Fv variants against an excisionase-family DNA binding protein

The target was a DNA binding domain-containing protein of the excisionase family, from Rhodobacterales.

Target sequence: MGKLLETPKELAERVGIPVSNVRYLIREDMLDHIFTAPGRRNPKIPQGAWERYVEKFTVKAAVSERPGAASGAN

Starting Fv, numbered sequentially along each chain: VH: QVQLVQSGAEVKKPGASVKVSCKASGYIFTDDFFHWVRQAPGQGLEWMGRIFISLGLTKYAPRLQDRVTMTRDTSTSTVYMELSSLRSEDTAVYYCARQDLQGEGGKLYWGQGTTVTVSS VL: DVVMTQSPLSLPVTLGQPASISCKSSQSLVDMFGINLLNWFQQRPGQSPRRLIYEASNRDSGVPDRFSGSGSGTDFTLKISRVEAEDVGVYYCMQSLKYPLTFGQGTRLEIK

Folding the sequences together gives this model.
Amino acid sequence: MGKLLETPKELAERVGIPVSNVRYLIREDMLDHIFTAPGRRNPKIPQGAWERYVEKFTVKAAVSERPGAASGAN
Amino acid sequence: QVQLVQSGAEVKKPGASVKVSCKASGYIFTDDFFHWVRQAPGQGLEWMGRIFISLGLTKYAPRLQDRVTMTRDTSTSTVYMELSSLRSEDTAVYYCARQDLQGEGGKLYWGQGTTVTVSS
Amino acid sequence: DVVMTQSPLSLPVTLGQPASISCKSSQSLVDMFGINLLNWFQQRPGQSPRRLIYEASNRDSGVPDRFSGSGSGTDFTLKISRVEAEDVGVYYCMQSLKYPLTFGQGTRLEIK
Repeated sequence: MGKLLETPKELAERVGIPVSNVRYLIREDMLDHIFTAPGRRNPKIPQGAWERYVEKFTVKAAVSERPGAASGAN
Repeated sequence: QVQLVQSGAEVKKPGASVKVSCKASGYIFTDDFFHWVRQAPGQGLEWMGRIFISLGLTKYAPRLQDRVTMTRDTSTSTVYMELSSLRSEDTAVYYCARQDLQGEGGKLYWGQGTTVTVSS
Repeated sequence: DVVMTQSPLSLPVTLGQPASISCKSSQSLVDMFGINLLNWFQQRPGQSPRRLIYEASNRDSGVPDRFSGSGSGTDFTLKISRVEAEDVGVYYCMQSLKYPLTFGQGTRLEIK
């Protein structure tokens, strides 16, 4: 992906969620964004913003999923 | 097929507190919002606040913010609304509503409602 | 707070006829995307509320196409093209642009 800024629609298509929910995350300041028009209008999503959002809410499966413990499923 | 099941009816005296629970069966908590909305007898709907589950972040209606607390317990998939310093005006049905950010337009799922009666 | 005003507050309708409910907001509901954050809810007798319309004109999943929303800015309308018996209940508009979220007073739809 070479685009520095994505529209809400472009991000929604790339990550597979409804565009209305991308807009919701922006309205709630849960997803980093840059206003591209005067009056705090036309937000776009910069590179890395989605990945930072996902990382913040990902349940880390560190030690409990080590091959021995996690692969205890026989 | 998420179902939201709320705790049972409560009768309280003025000045007491009430804590209503809302359990989401068949669902593991994700990046969802839970709203609380109440309805006094014969009256319309009043939004009380919402909690963003992943981080426990809350927004409350200013009229209630000094008396309301919303929390969640991710291990039991349950959200709570506690309202303190109860008054007769707090007599209402209290609804929880899950806003699922994976659904179109933030699809809403509603609990059955919990009747809270405040009487002296 | 954004004040939401509905009219009429009581709406008797003959089965099979159209119904129209107006909702006015005390300020524009247009957001940073140019989208009107106005929602319509239905509450049937004895039931929890159900959202019908979000973003002024989008029907929620499972909502019959006889329900439609329109309007922009401060003036919004919910229309039912042909009222059915199951449509009896109270209808609320709600703005979701600014906290606190606020509802209109409700419009009671009855079959006459």

All structures and binding outcomes here were predicted by computation, and none was tested by experiment.

1. Light M32H and light F33Y, made together, left the modelled interaction far weaker. In the starting design, light M32 of CDR-L1 lay against target R27, F35 and P43 and shared a backbone hydrogen bond with target N42. Light F33 sat among target P8, R23, I26 and P43. The variant could not be placed reliably on the target, so its contacts were unknown. Both substitutions brought polar groups to a largely nonpolar surface, a plausible cost, though their effects could not be separated. The starting design remained the template.

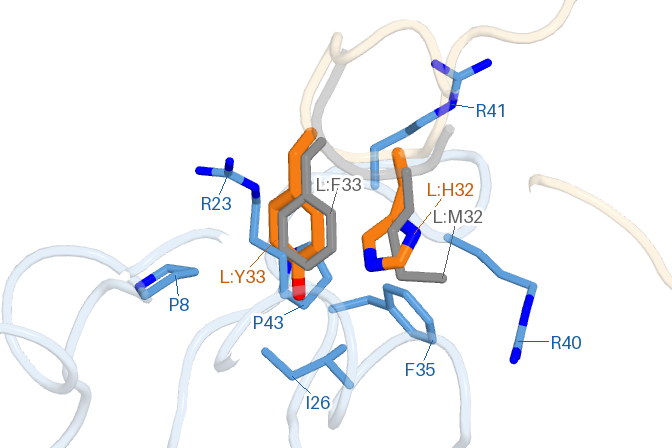
Light M32H and F33Y laid onto the earlier pose, with old side chains in gray, new ones in orange and target residues, including P8, I26, F35 and P43, in blue. Each close-up shows one of several predicted models, with close polar atoms joined by dashes; only those that persist from model to model count as bonds in the text.

2. Heavy F33L with light G34D was expected to enhance affinity. In CDR-H1, the phenylalanine had touched target Y24, E28 and M30, whereas the leucine met only Y24. Light D34 grazed target R41, where glycine had made no lasting contact. Light F33 also picked up target R27, while heavy Q99 lost its hold on target Y24 and heavy G106 its backbone hydrogen bond to target N21. These contacts did not readily explain the gain, and this step alone could not assign it to either substitution. Both entered the template.

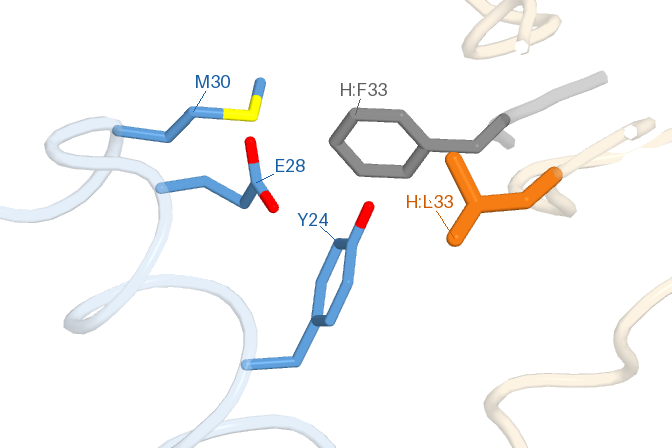
Heavy F33L beside target Y24, E28 and M30.

3. Heavy K107R left the modelled interaction essentially unchanged. Neither lysine nor arginine at this CDR-H3 position made a persistent contact with the target, and the positive charge was conserved, so the interface probably had little to respond to. The template kept lysine.

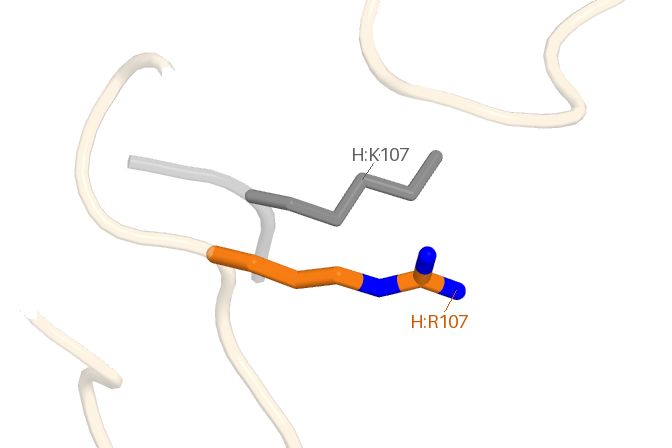
Heavy K107R, with no target residue near enough to be drawn.

4. Light L37W was predicted to destabilize the complex severely. The leucine had rested against target R27, the arginine also engaged by light D31 and M32. No dependable binding arrangement emerged with tryptophan. A likely reading was that the indole was too large for the space beside this closely surrounded arginine. The substitution was dropped.

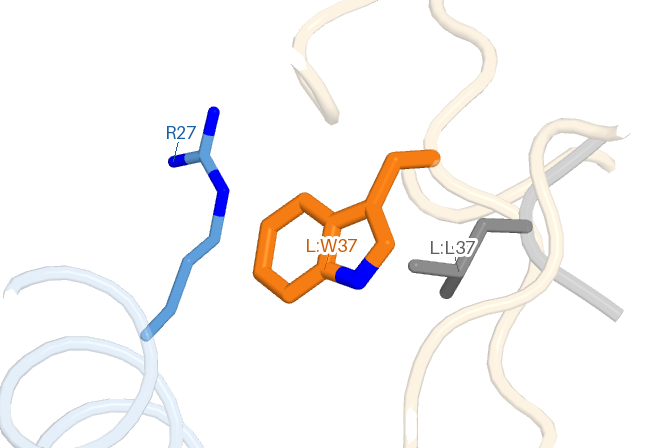
Light L37W next to target R27.

5. With heavy L33V, the modelled interaction got stronger. Valine touched target Y24, as leucine had. In the light chain, D31 added close packing to its salt bridge with target R27, and F33 gave up its contact with that arginine. A compact, beta-branched side chain may have let the Fv settle more comfortably against target Y24, although the contacts changed too little to establish this. The valine variant became the template.

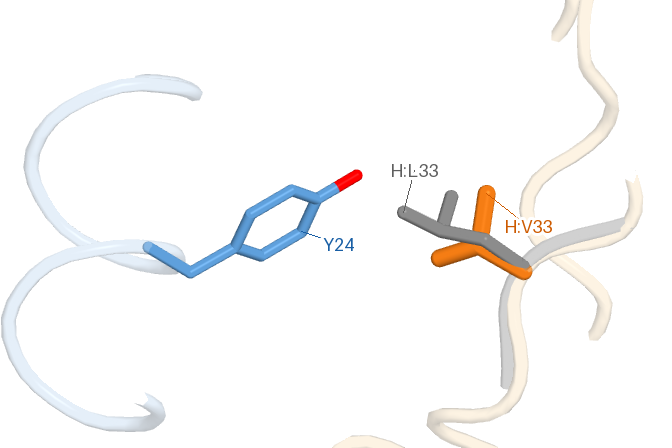
Heavy L33V near target Y24, with the old binder laid onto the new pose.

6. Light D31Y was computed to be highly unfavorable. The aspartate had both lain against target R27 and formed a salt bridge with it, and the tyrosine variant gave no trustworthy model of the complex. The substitution removed a complementary charge and introduced a bulky ring, either of which could have disrupted the fit of CDR-L1. The template retained light D31.

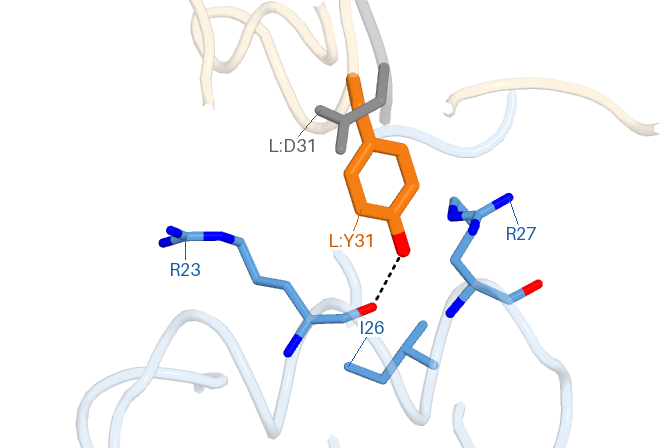
Light D31Y with target R23, I26 and R27.

7. Heavy G103Q was predicted to stabilize the complex. The glycine had only brushed target P18, and the glutamine did little more, brushing P18 and S20. The clearer changes lay elsewhere: neighboring heavy E104 gained contact with target P18 and a salt bridge to target R23, and heavy F52 reached target L25. The benefit therefore seemed indirect, perhaps because replacing a flexible glycine favored a CDR-H3 shape that presented heavy E104 well. Heavy Q103 was carried into the template.

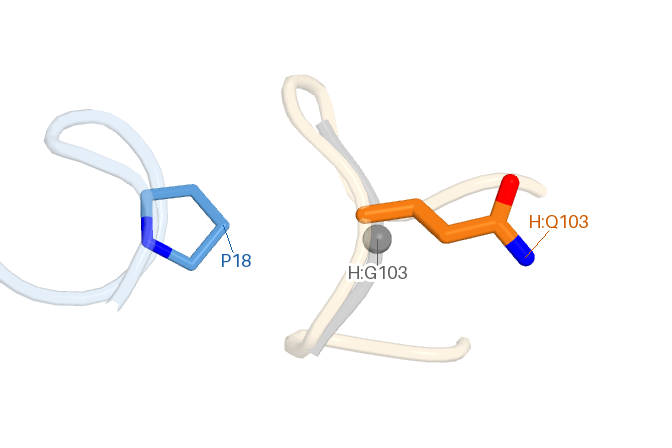
Heavy G103Q beside target P18.

8. Heavy Q103Y and light N36S together made no appreciable difference to predicted affinity. Tyrosine skimmed target P18 and S20 just as glutamine had, and light position 36 had no stable target contact with either side chain. A new contact between heavy L57 and target M30 brought no evident advantage. Both substituted positions appeared peripheral enough to tolerate the changes, and the template stayed as it was.

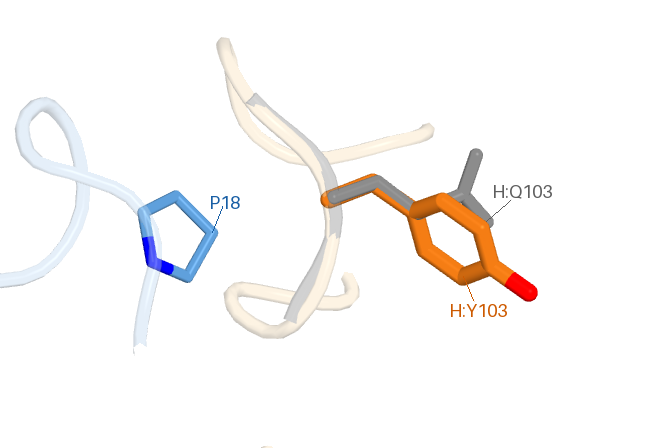
Heavy Q103Y next to target P18.

9. The pairing of heavy L55V and light F33Q was expected to reduce affinity sharply. In CDR-H2, valine kept the leucine's contact with target F57 but not with target K56. Light Q33 still touched target R23 and P43 and hydrogen-bonded to the R23 backbone, but it lost the ring's contacts with target P8 and I26. Heavy E104 also let go of target P18 and R23, and heavy F52 exchanged target L25 for E28. New contacts from heavy L57 to target M30 and heavy Q99 to target Y24 did not compensate. Lost hydrophobic packing was a plausible cause, though this step alone did not show which substitution mattered. The pair was discarded.

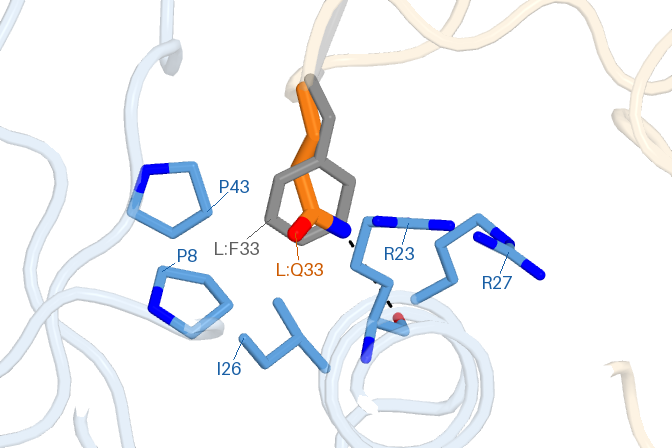
Light F33Q among target P8, R23, I26, R27 and P43.

10. Heavy L55V alone was computed to be about neutral. Valine again held target F57 and lost K56. Heavy T30 gained a contact with target V59, while heavy E104 and light E55 both lost their salt bridges to target R23, suggesting that those bridges were not indispensable. The comparison pointed to light F33Q as the main source of the large loss in step 9, where a new hydrogen bond had apparently been a poor replacement for aromatic packing. The template kept heavy L55.

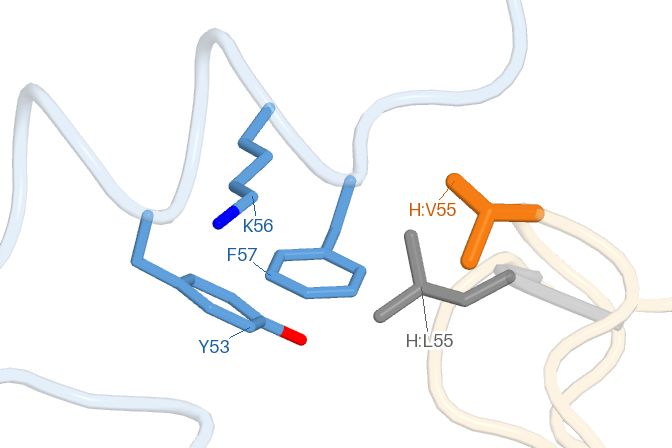
Heavy L55V with target Y53, K56 and F57.

11. The modelled interaction got weaker with heavy Q102I and heavy E104S. Heavy Q102 had made only glancing contact with target P18 and N21, and isoleucine kept a light touch on P18. Heavy E104 had been much more involved: it lay against target P18 and S20, hydrogen-bonded to the backbone of V19 and S20 and to the S20 side chain, and paired with R23. Serine merely grazed target S20. Heavy F52 meanwhile shifted from target L25 to F57. A carboxylate suits the exposed backbone amides at the start of a helix, so losing the glutamate was the likelier cause, though it was not tested alone. Neither substitution was kept.

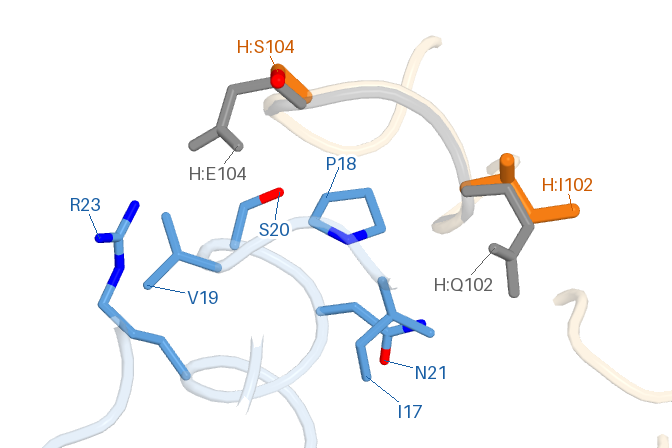
Heavy Q102I and E104S near target P18, V19, S20, N21 and R23.

12. Heavy Q103Y combined with light D34G was expected neither to help nor to hurt. The tyrosine again matched the glutamine's faint contacts with target P18 and S20, and light position 34 had no sustained contact as aspartate or glycine. Together with steps 7 and 8, this fitted the idea that having a side chain at heavy 103 mattered more than which one it was. The template was unchanged.

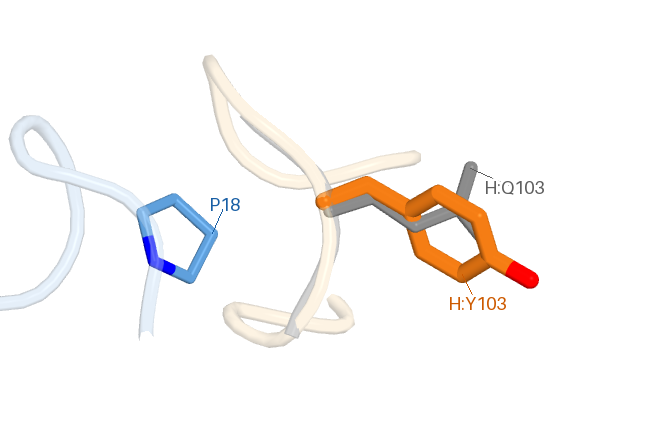
Heavy Q103Y shown with target P18.

13. Predicted affinity held about level after heavy S54G. The serine had rested on target F57, which glycine scarcely reached. At the same time, heavy F52 gained contact with target F57 and heavy L57 with target M30, so other CDR-H2 residues may have made up the difference. Serine stayed in the template.

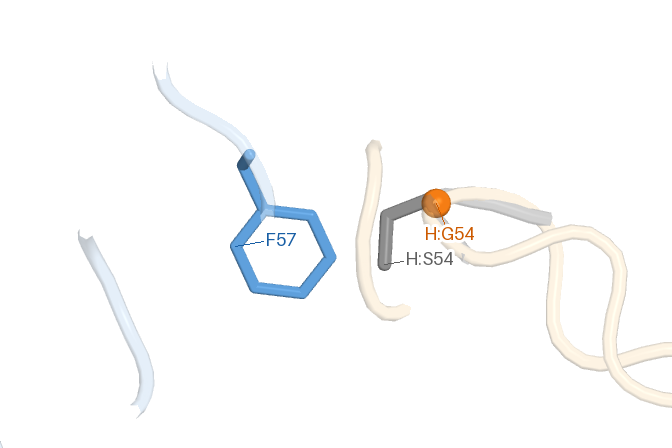
Heavy S54G beside target F57, with the old binder laid onto the new pose.

14. Light D34G on its own had no clear effect on the computed stability of the complex. Neither residue engaged the target consistently, so the faint approach to target R41 in step 2 seemed unimportant. Because the aspartate was dispensable here, heavy F33L was the more probable source of that earlier gain, although the template had changed in between. Light D34 was retained.

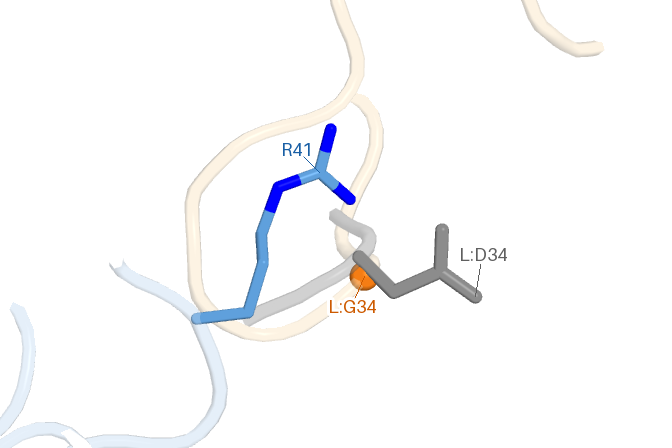
Light D34G near target R41.

15. Light M32D with light F33L was expected to hurt binding greatly. The aspartate preserved the backbone hydrogen bond to target N42 and the contact with target F35, but lost the methionine's reach to R27 and P43. The leucine kept target P8, R23 and P43 but missed I26. Light I35 also parted from target R23, and heavy F52 from target L25. A short charged residue and a smaller hydrophobe probably filled this nonpolar patch poorly, though their separate shares were unknown. The template kept both original residues.

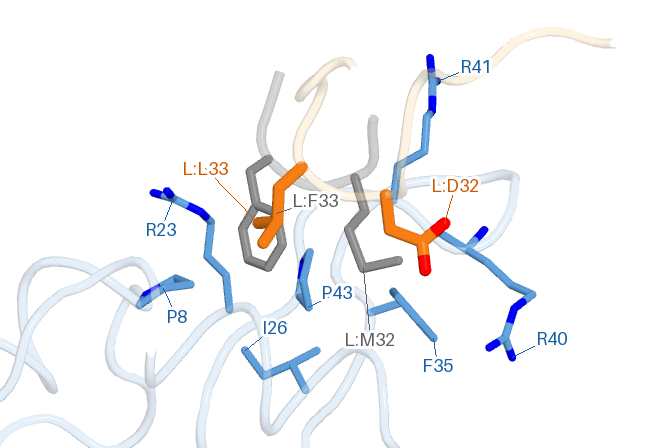
Light M32D and F33L among target P8, R23, I26, F35 and P43.

16. Light D31W was predicted to be strongly destabilizing. The tryptophan spread across target R23, I26 and R27, but the salt bridge to R27 was gone. Light F33 gained a contact with target N42, whereas heavy E104 lost its packing against target P18 and its bridge to R23, and heavy F52 lost target L25. As in step 6, an aromatic ring did not make up for the small acid, suggesting that charge, size or both mattered more than breadth of contact. The substitution was not adopted.

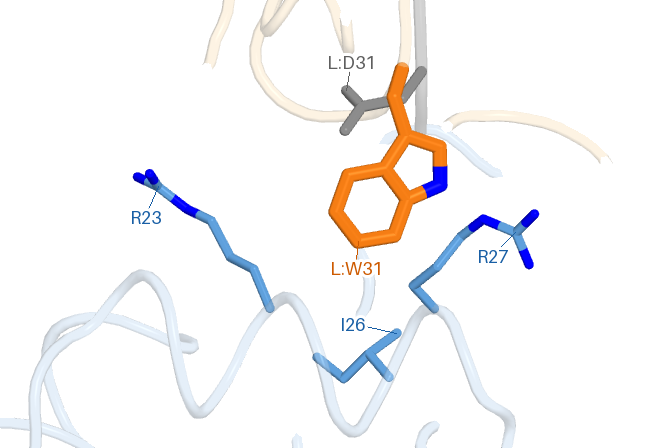
Light D31W beside target R23, I26 and R27.

The best design overall was the template from step 7, which differed from the start by heavy F33V, heavy G103Q and light G34D. Its modelled interaction was far stronger than that of the starting design, and its interface was predicted with confidence.

Final sequence: VH: QVQLVQSGAEVKKPGASVKVSCKASGYIFTDDVFHWVRQAPGQGLEWMGRIFISLGLTKYAPRLQDRVTMTRDTSTSTVYMELSSLRSEDTAVYYCARQDLQQEGGKLYWGQGTTVTVSS VL: DVVMTQSPLSLPVTLGQPASISCKSSQSLVDMFDINLLNWFQQRPGQSPRRLIYEASNRDSGVPDRFSGSGSGTDFTLKISRVEAEDVGVYYCMQSLKYPLTFGQGTRLEIK

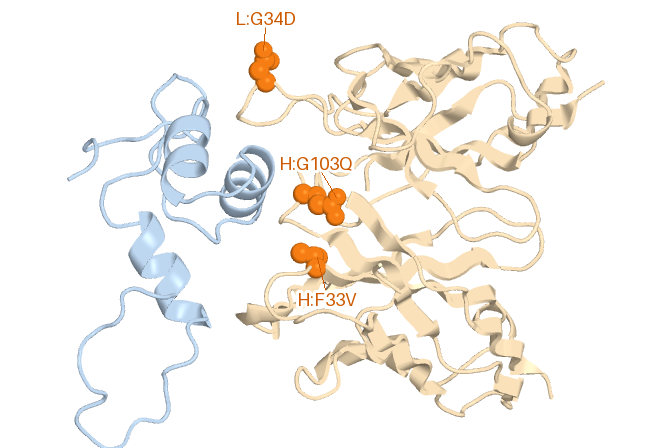
The whole final complex, with the target in pale blue, the binder in pale orange and the side chains that differ from the start as orange spheres.

Against this target, the predictions depended most on CDR-L1. They favored a small acid at light 31 to pair with target R27, a long nonpolar methionine at light 32 against target F35 and P43, and phenylalanine at light 33 to span target P8, R23, I26 and P43. Light 32 was only ever changed together with light 33, so its own contribution was less certain. Leucine suited light 37. The changes to avoid were large aromatics at light 31 or 37 and more polar or smaller replacements for the light 32 and 33 pair.

In the heavy chain, the predictions favored a compact hydrophobe at 33 against target Y24, with valine ahead of leucine and probably of phenylalanine. They also favored glutamine or tyrosine over glycine at heavy 103 and, most likely, glutamate at heavy 104 to cap the target helix at V19 and S20. Heavy R50 and light Y99 engaged target E28, and heavy F52 and L101 lay against target Y24, but these were never varied. The substitutions tried at heavy 54, 55 and 107 and light 34 and 36 made little difference to predicted affinity.